# Mutating a helical minibinder against a Chloroflexota peroxidase

The binder covered a mostly helical surface of a Chloroflexota peroxidase: a strip of aliphatic and aromatic side chains, extended by a leucine-bearing loop and flanked by polar and charged residues. The binder was a 94-residue miniprotein that met this surface with three helices. All structures and binding outcomes here came from computational prediction, and none was measured.

Target sequence: MTKRQRALATVAEKLSSTPTRMVEGDWQPLRDLGFDDQACLEVAHIVGLFNYLTRLADGLGLQLDPETLEAAETGIALKRAES

Starting binder: SEMEIYQAQAAIAAARLLRAKLKLLDALAKDPKEAKEPREEFLNEAKEFINALEKILDVKEKEGKLSKKEVEEIKKEMQEAYNAVEEVLEESNQ

The predicted pose of the binder on its target:
């Protein structure tokens, strides 16, 4: 992974797991790599929308754990391969 | 059952959205100027997931587990969240 990819993965992981512990300094590595305010805002919205919708889905009883998501993705891949 | 079908469809939509999220984040890390198509894909997959969740909400309303007012409020909140993200991503495309 590139420096930019690692920095983005770190921010995305923290936003997903411990969002209440985000501080301005968590964004600085991205800013140091050239992500401007708009890019950081974009990352926050992308990760935030996904987390919001999946948490809502869990509350509705879908059980979208990582194993479930992986199984659904594998089913899509198998269907395409068989075609 | 109707609920089992909608749940399976929602799981597929969630997996597609996860894939679209990862593709978009990867594109943003490489070159944000080349992220227009990944942004559109993410927004489309988010819309599809919202549509799938709306069907589940409708079933829960029919089953009496959520009121009509609760379902309408959740649908509104999902749409508002989608609209906010769409606006930010479209601004990034400018």

Each trial was compared with the reference, meaning the best design up to that point, and its mutations were discarded unless they improved on it. Target residues are always marked as such, and all others belong to the binder.

## Helix 1 at target Glu42 and Phe50

Trial 1, Leu17Gln + Leu28Arg, lowered predicted affinity. Gln17 stayed against target Phe50, as leucine had. Leu28 had rested on target Glu42, and arginine added a salt bridge to it while reaching target Phe35 and Ala39. Elsewhere, Leu89 lost target Ile46. The new charge pair was not enough to improve the design.

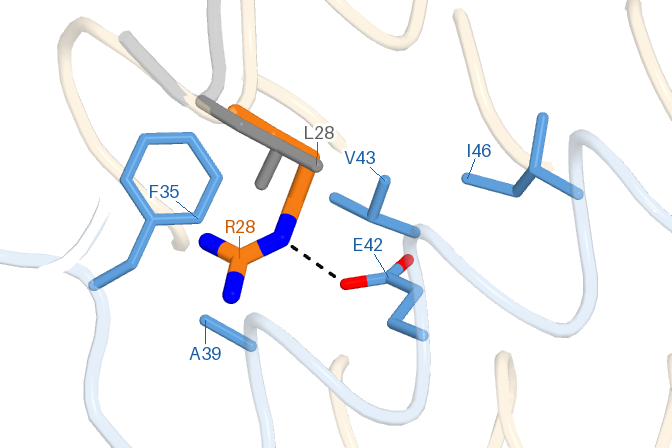
Leu28Arg near target Phe35, Ala39 and Glu42, with the old side chain gray, the new one orange and target residues blue. In every panel, a dashed line is a polar contact in that particular model; the discussion ignores those that don't recur across predictions.

In trial 2, Leu17Phe + Leu28Asp was predicted to be neutral. Phe17 spread beyond target Phe50 onto target Leu49 and Leu53, whereas Asp28 replaced packing with a like charge near target Glu42. Leu18 and Leu89 also lost nonpolar contacts. The wider aromatic coverage may have offset these costs.

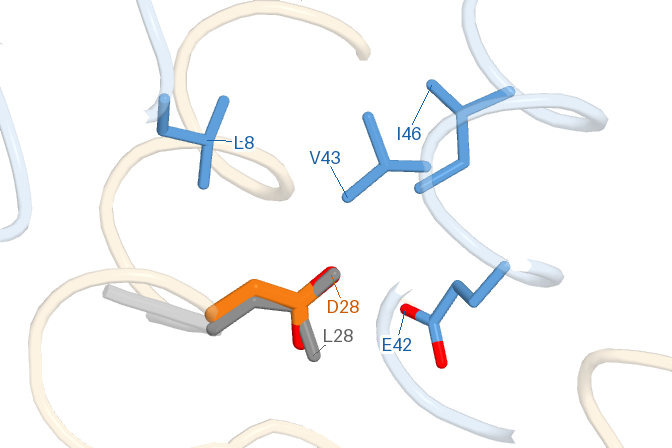
Leu28Asp beside target Glu42, Val43 and Ile46.

## The target's leucine loop and central helix

Ala11Ile + Val85Thr raised predicted affinity in trial 3, and both mutations entered the reference. On helix 1, Ala11 had only grazed the target, while isoleucine lay against target Leu62 and Leu64. On helix 3, Thr85 kept valine's packing with target His45 and Leu49 and added a hydrogen bond to the histidine, although Leu89 lost target Ile46. Either mutation could have helped: isoleucine offers the loop more nonpolar surface, and threonine supplies a hydroxyl within a valine-like shape.

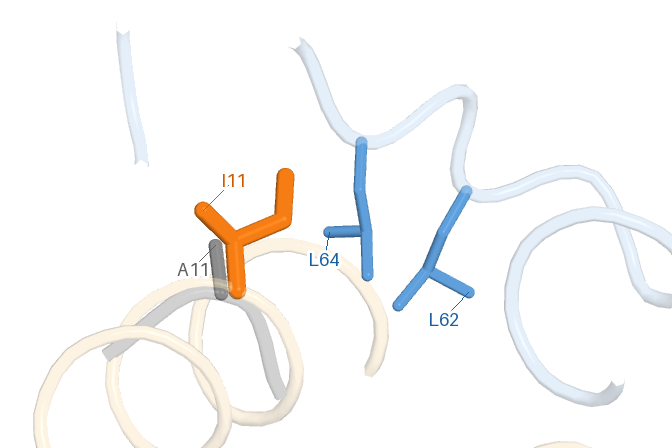
Ala11Ile with target Leu62 and Leu64.

Trial 4, Lys21Arg + Leu57Phe, underperformed in silico. Arg21 on helix 1 retained target Phe50 and added target Ile46, while Phe57 on helix 2 met target Leu60 just as leucine had. Ile56 gained target Leu62, but Phe49 lost target Ala57, so the bulkier side chains may have disturbed the seating of helix 2.

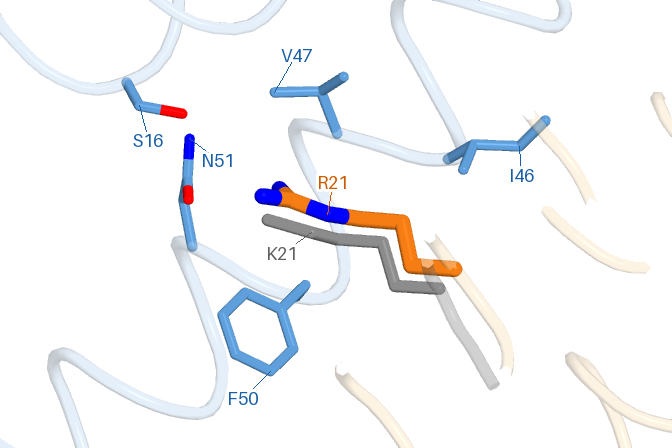
Lys21Arg near target Ile46, Val47 and Phe50.

## The target's N-terminal helix and the interface margins

Predicted affinity held about level with Asp26Glu + Ile50Gln in trial 5. Lengthening Asp26 on helix 1 broke its hydrogen bond to target Gln5, and Gln50 on helix 2 gave up isoleucine's contact with target Leu53. Met78 gained a backbone hydrogen bond to target Tyr52. Neither lost contact appeared essential.

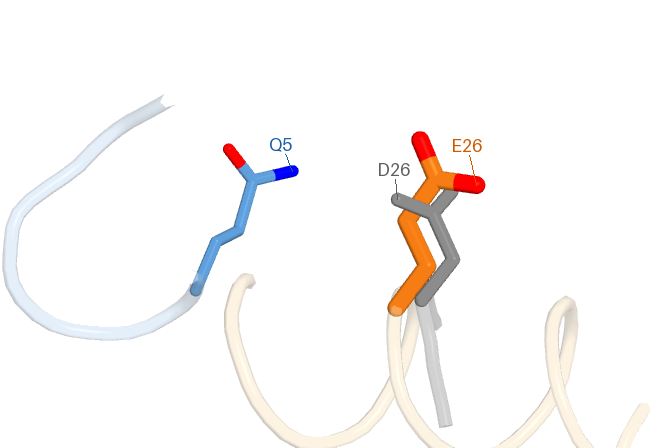
Asp26Glu beside target Gln5.

In trial 6, Ala10Met + Ala29Glu was predicted to be deleterious. On helix 1, Met10 firmed up a marginal contact with target Leu62. Glu29 formed a salt bridge with target Arg4 but lost alanine's backbone hydrogen bond to that residue and its packing on target Gln5. The close approach of a small side chain may have been worth more than the charge pair.

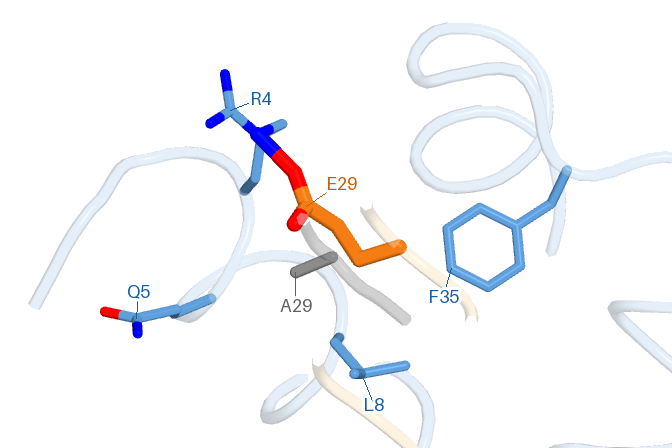
Ala29Glu with target Arg4 and Gln5.

With Ala10Trp + Val88Met in trial 7, predicted affinity fell. Trp10 reached well beyond alanine, covering target Ala57, Leu62, Gln63 and Leu64, but Ile11 lost target Leu62 and Phe49 lost target Ala57. On helix 3, Met88 kept valine's packing partners but not its backbone hydrogen bond to target Gln38, and Thr85 stopped packing on target His45. The larger residues seemed to gain contact at their neighbours' expense.

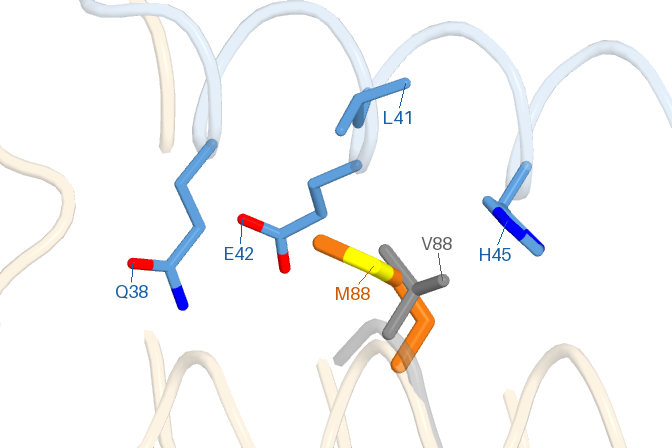
Val88Met among target Gln38, Leu41, Glu42 and His45.

Trial 8 introduced Leu24Tyr + Lys60Glu, and predicted affinity was lower. Tyr24 on helix 1 preserved leucine's contact with target Ile46 and hydrogen-bonded to target Glu42, which Val88 no longer packed against. On helix 2, Glu60 only brushed target Leu60, where lysine had rested. Crowding by the tyrosine ring or the glutamate's reversed charge could have been responsible.

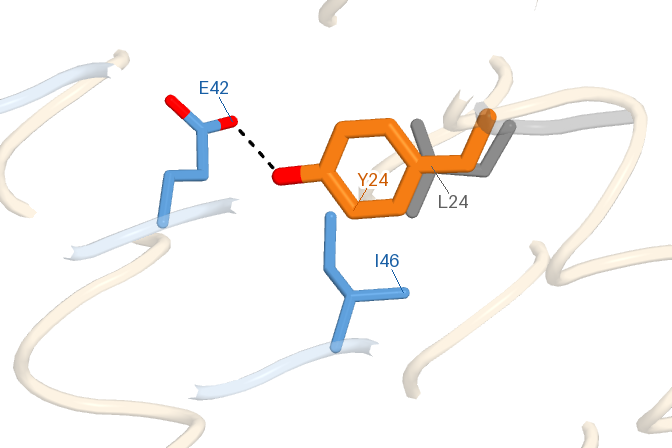
Leu24Tyr beside target Glu42 and Ile46.

Gln7Arg + Tyr82Phe left predicted affinity essentially unchanged in trial 9. Gln7 on helix 1 had skimmed target Leu62, whereas arginine lay against it and hydrogen-bonded to the backbone of target Gly61 and Leu62. On helix 3, either ring at position 82 scarcely reached target Leu49. The new bonds may have gained little because water competes for such partners at an interface edge.

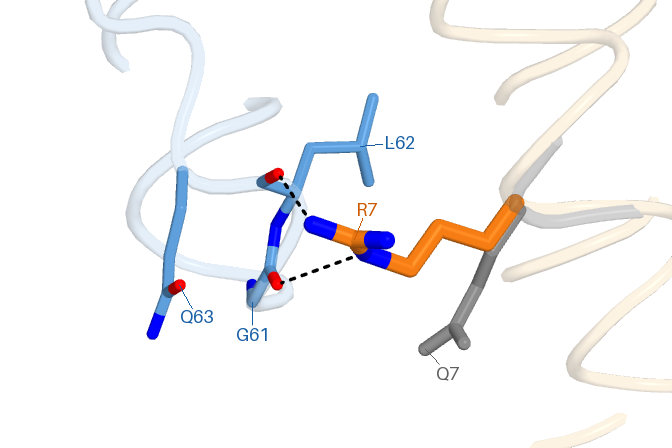
Gln7Arg alongside target Gly61, Leu62 and Gln63.

## The end of helix 3 and the nonpolar strip

In trial 10, Leu89Asn + Ser92Lys underperformed the reference in silico. Asn89 largely withdrew from target Glu42, against which leucine had packed. Lys92 lost serine's hydrogen bonds to target Gln38 and Glu42 without forming a salt bridge, and Leu25 lost target Ile46. A short hydroxyl side chain apparently suited this site better than a long cation, though the two mutations were not tested apart.

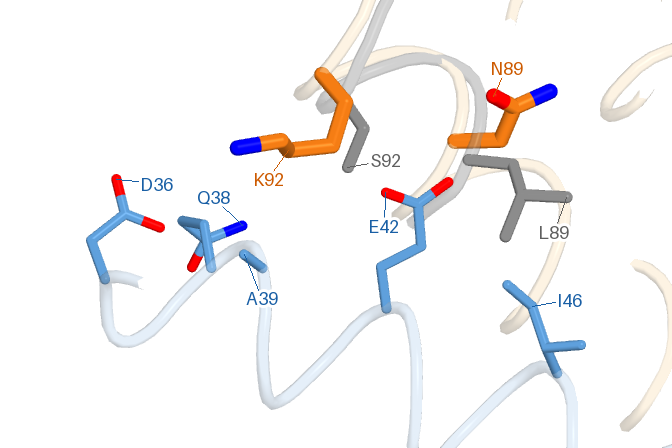
Leu89Asn + Ser92Lys near target Gln38, Glu42 and Ile46.

Trial 11, Leu25Met + Leu53Asn, roughly matched the reference in silico. Met25 on helix 1 kept target Ile46 and extended to target Leu8. On helix 2, Asn53 retained only a trace of leucine's packing with target Ala57. A nonpolar gain and a nonpolar loss may have cancelled.

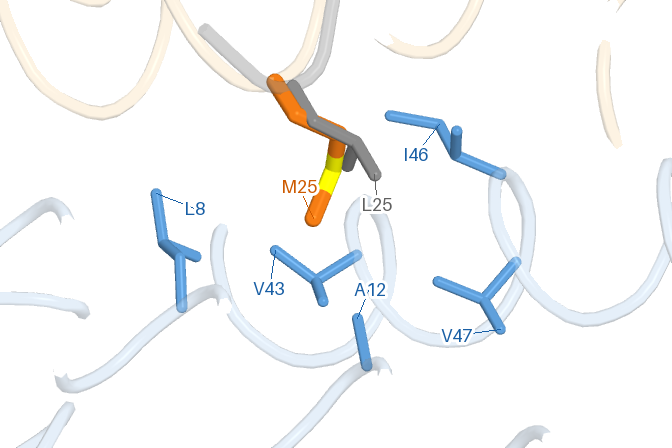
Leu25Met near target Leu8 and Ile46.

Leu17Asp + Lys60Ser was predicted to be neutral in trial 12. Asp17 remained against target Phe50, while Ser60 let go of target Leu60. Binder Leu53 gained target Leu53, and Leu25 lost target Ile46. The contacts did not explain why a carboxylate was tolerated beside an aromatic ring. The tolerance at positions 17 and 60 did suggest Arg28 and Tyr24 as the likelier liabilities in trials 1 and 8.

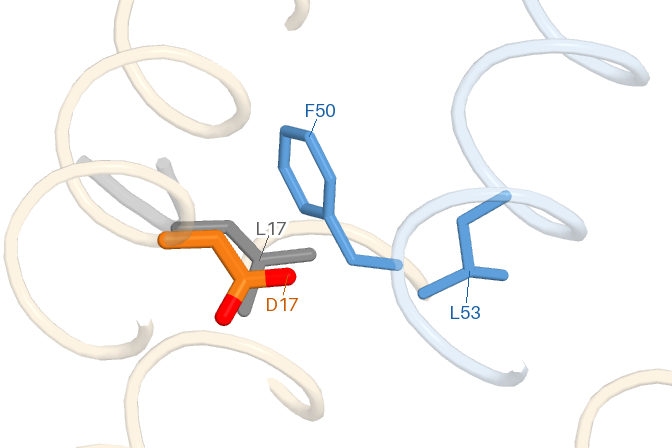
Leu17Asp with target Phe50 and Leu53.

Predicted affinity fell in trial 13, which combined Leu22His + Leu89Lys. Neither residue at position 22 on helix 1 engaged the target consistently. Lys89 lost most of leucine's contact with target Glu42 despite its complementary charge, and Ser92 lost its hydrogen bonds to target Gln38 and Glu42. Together with trial 10, this suggested that Leu89 helped hold the end of helix 3 in place.

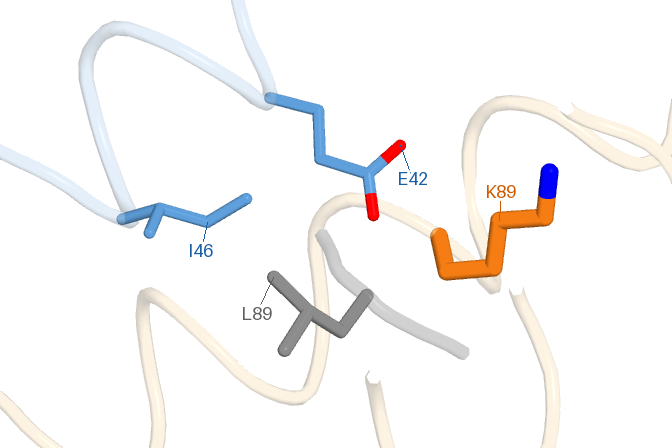
Leu89Lys near target Glu42 and Ile46.

Trial 14, Lys21Met + Thr85Val, was predicted to be deleterious. Met21 kept target Phe50 and added target Ile46 and Val47, and Leu89 regained target Ile46. Restoring Val85 removed the hydrogen bond to target His45, and Val88 also lost its backbone bond to target Gln38. This was consistent with a useful Thr85 hydroxyl, but both designs that replaced Lys21 had now underperformed, so the cause remained open.

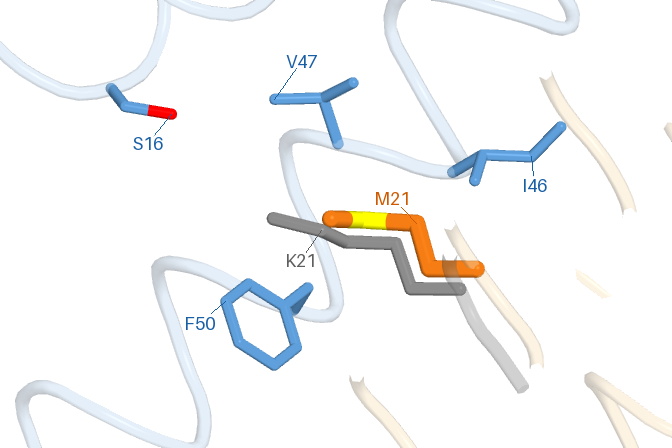
Lys21Met beside target Ile46, Val47 and Phe50.

## Helix 1 at target Leu69 and Glu73

In trial 15, Ala15Gly + Leu18Arg outperformed the reference in silico, and both mutations were carried forward. Arg18 preserved leucine's packing with target Phe50 and Leu69 and added a salt bridge to target Glu73. Arginine suits such a boundary because its aliphatic stem can cover nonpolar surface while its tip meets an acid. Gly15, like alanine, made only glancing contacts around target Leu69 and Ala72. The salt bridge was the likelier source of the gain, though it was not isolated.

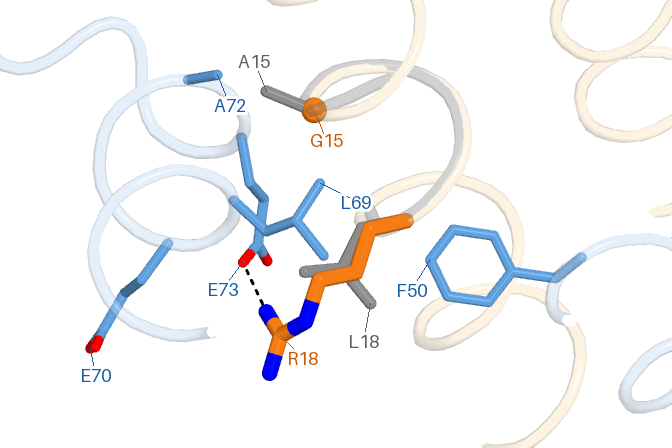
Ala15Gly + Leu18Arg with target Phe50, Leu69, Ala72 and Glu73.

Ala14Leu + Asp26Lys gave lower predicted affinity in trial 16. Leu14 extended from target Leu64 to target Phe50 and Thr54, but on helix 2, Phe49 lost target Thr54 and Ala57, and Ile56 lost target Leu60. Lys26 gave up the hydrogen bond to target Gln5. That loss had been tolerated in trial 5, which pointed to crowding by Leu14, although the charge reversal could also have mattered.

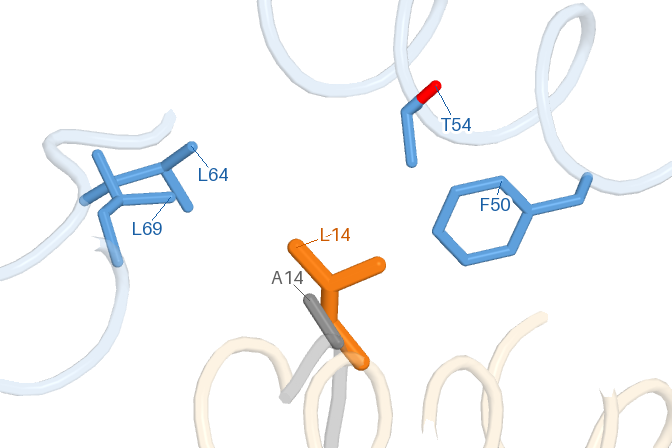
Ala14Leu among target Phe50, Thr54 and Leu64.

Trial 17 tested Gly15Val + Arg18Trp, which underperformed in silico. Val15 settled onto target Leu69, Ala72 and Glu73, which glycine had only skirted. Trp18 kept target Phe50 but lost target Leu69 and the salt bridge to target Glu73. Arg19 formed its own bridge to that glutamate, so Arg18's value probably lay in combining packing with charge.

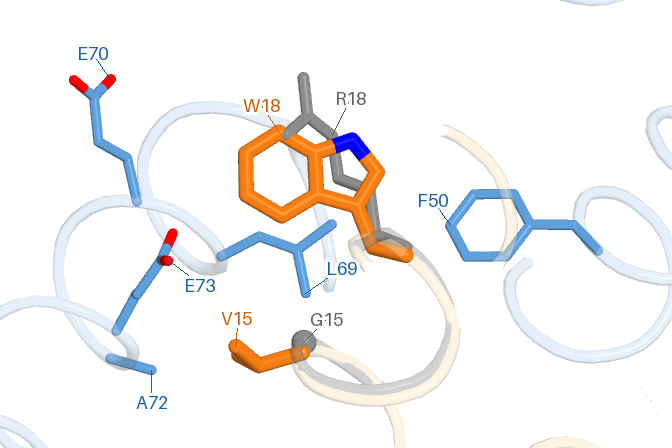
Gly15Val + Arg18Trp near target Phe50, Leu69, Ala72 and Glu73.

## The rims at target Leu60 and Arg4

With Ile56Met + Ile74Lys in trial 18, predicted affinity stayed about the same. Met56 on helix 2 kept target Leu60 and added target Leu62, while Lys74 on helix 3 lost most of isoleucine's contact with target Leu56. Binder Leu53 gained target Leu53, and Ile11 lost target Leu64. Packing seemed to have been redistributed with little net effect.

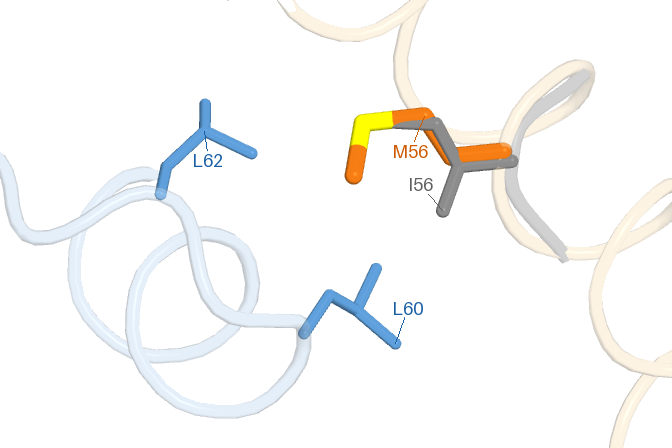
Ile56Met beside target Leu60 and Leu62.

In trial 19, Ala29Asn + Ser92Glu lowered predicted affinity. Asn29 added a hydrogen bond to target Arg4 but no longer packed on target Gln5. Glu92 still bonded to target Gln38, but replaced serine's bond to target Glu42 with a close approach of like charges. Asp26, Leu28 and Val88 also lost hydrogen bonds. Extra bulk at position 29 and repulsion at position 92 were both plausible causes.

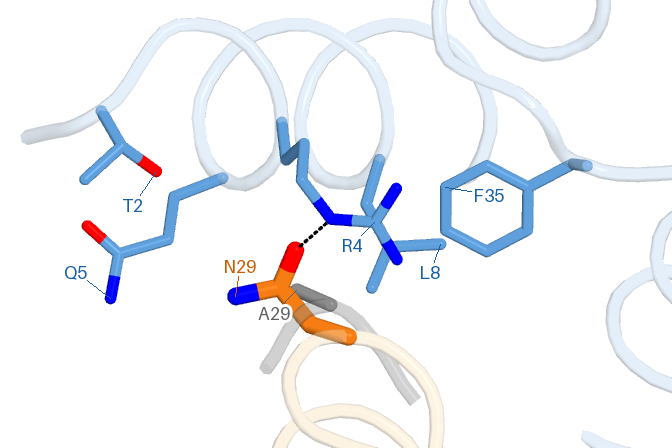
Ala29Asn with target Arg4 and Gln5.

## The whole interface

The best design was the reference from trial 15, carrying Ala11Ile + Ala15Gly + Leu18Arg + Val85Thr. Its predicted affinity was far higher than that of the starting binder, and its interface was modelled with confidence.

Final binder: SEMEIYQAQAIIAAGRLRRAKLKLLDALAKDPKEAKEPREEFLNEAKEFINALEKILDVKEKEGKLSKKEVEEIKKEMQEAYNATEEVLEESNQ

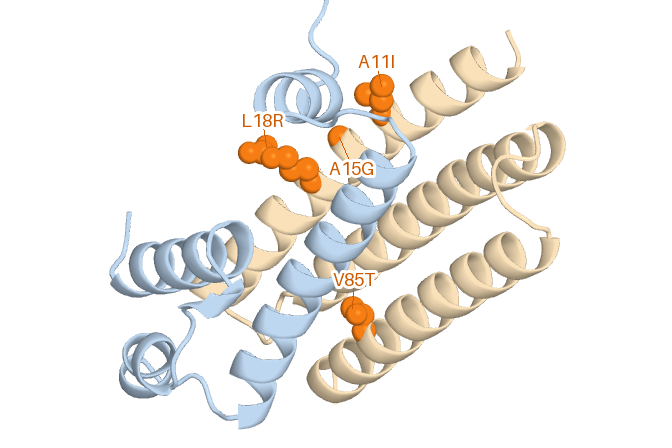
The final complex, with the target pale blue, the binder pale orange and side chains that differ from the start as orange spheres.

The predictions favored a nonpolar core with well-placed polar contacts around it. In the final model, Leu24, Leu25, Phe42, Phe49 and Met78 covered the strip from target Ile46 to Ala57. The gains came with a branched nonpolar residue at position 11 against the target's leucine loop, threonine at 85 for target His45, and arginine at 18 spanning target Phe50, Leu69 and Glu73, accompanied by glycine at 15. Because mutations came in pairs, their individual contributions remained inferences.

The predictions also favored keeping alanine at positions 10, 14 and 29, lysine at 21, and Val88, Leu89 and Ser92 around target Gln38 and Glu42. Positions 7, 17, 50, 53, 56, 74 and 82 appeared more permissive. The changes to avoid were bulk that cost neighbouring residues their contacts, charged replacements at positions 89 and 92, and new salt bridges or hydrogen bonds made at the expense of an existing close fit.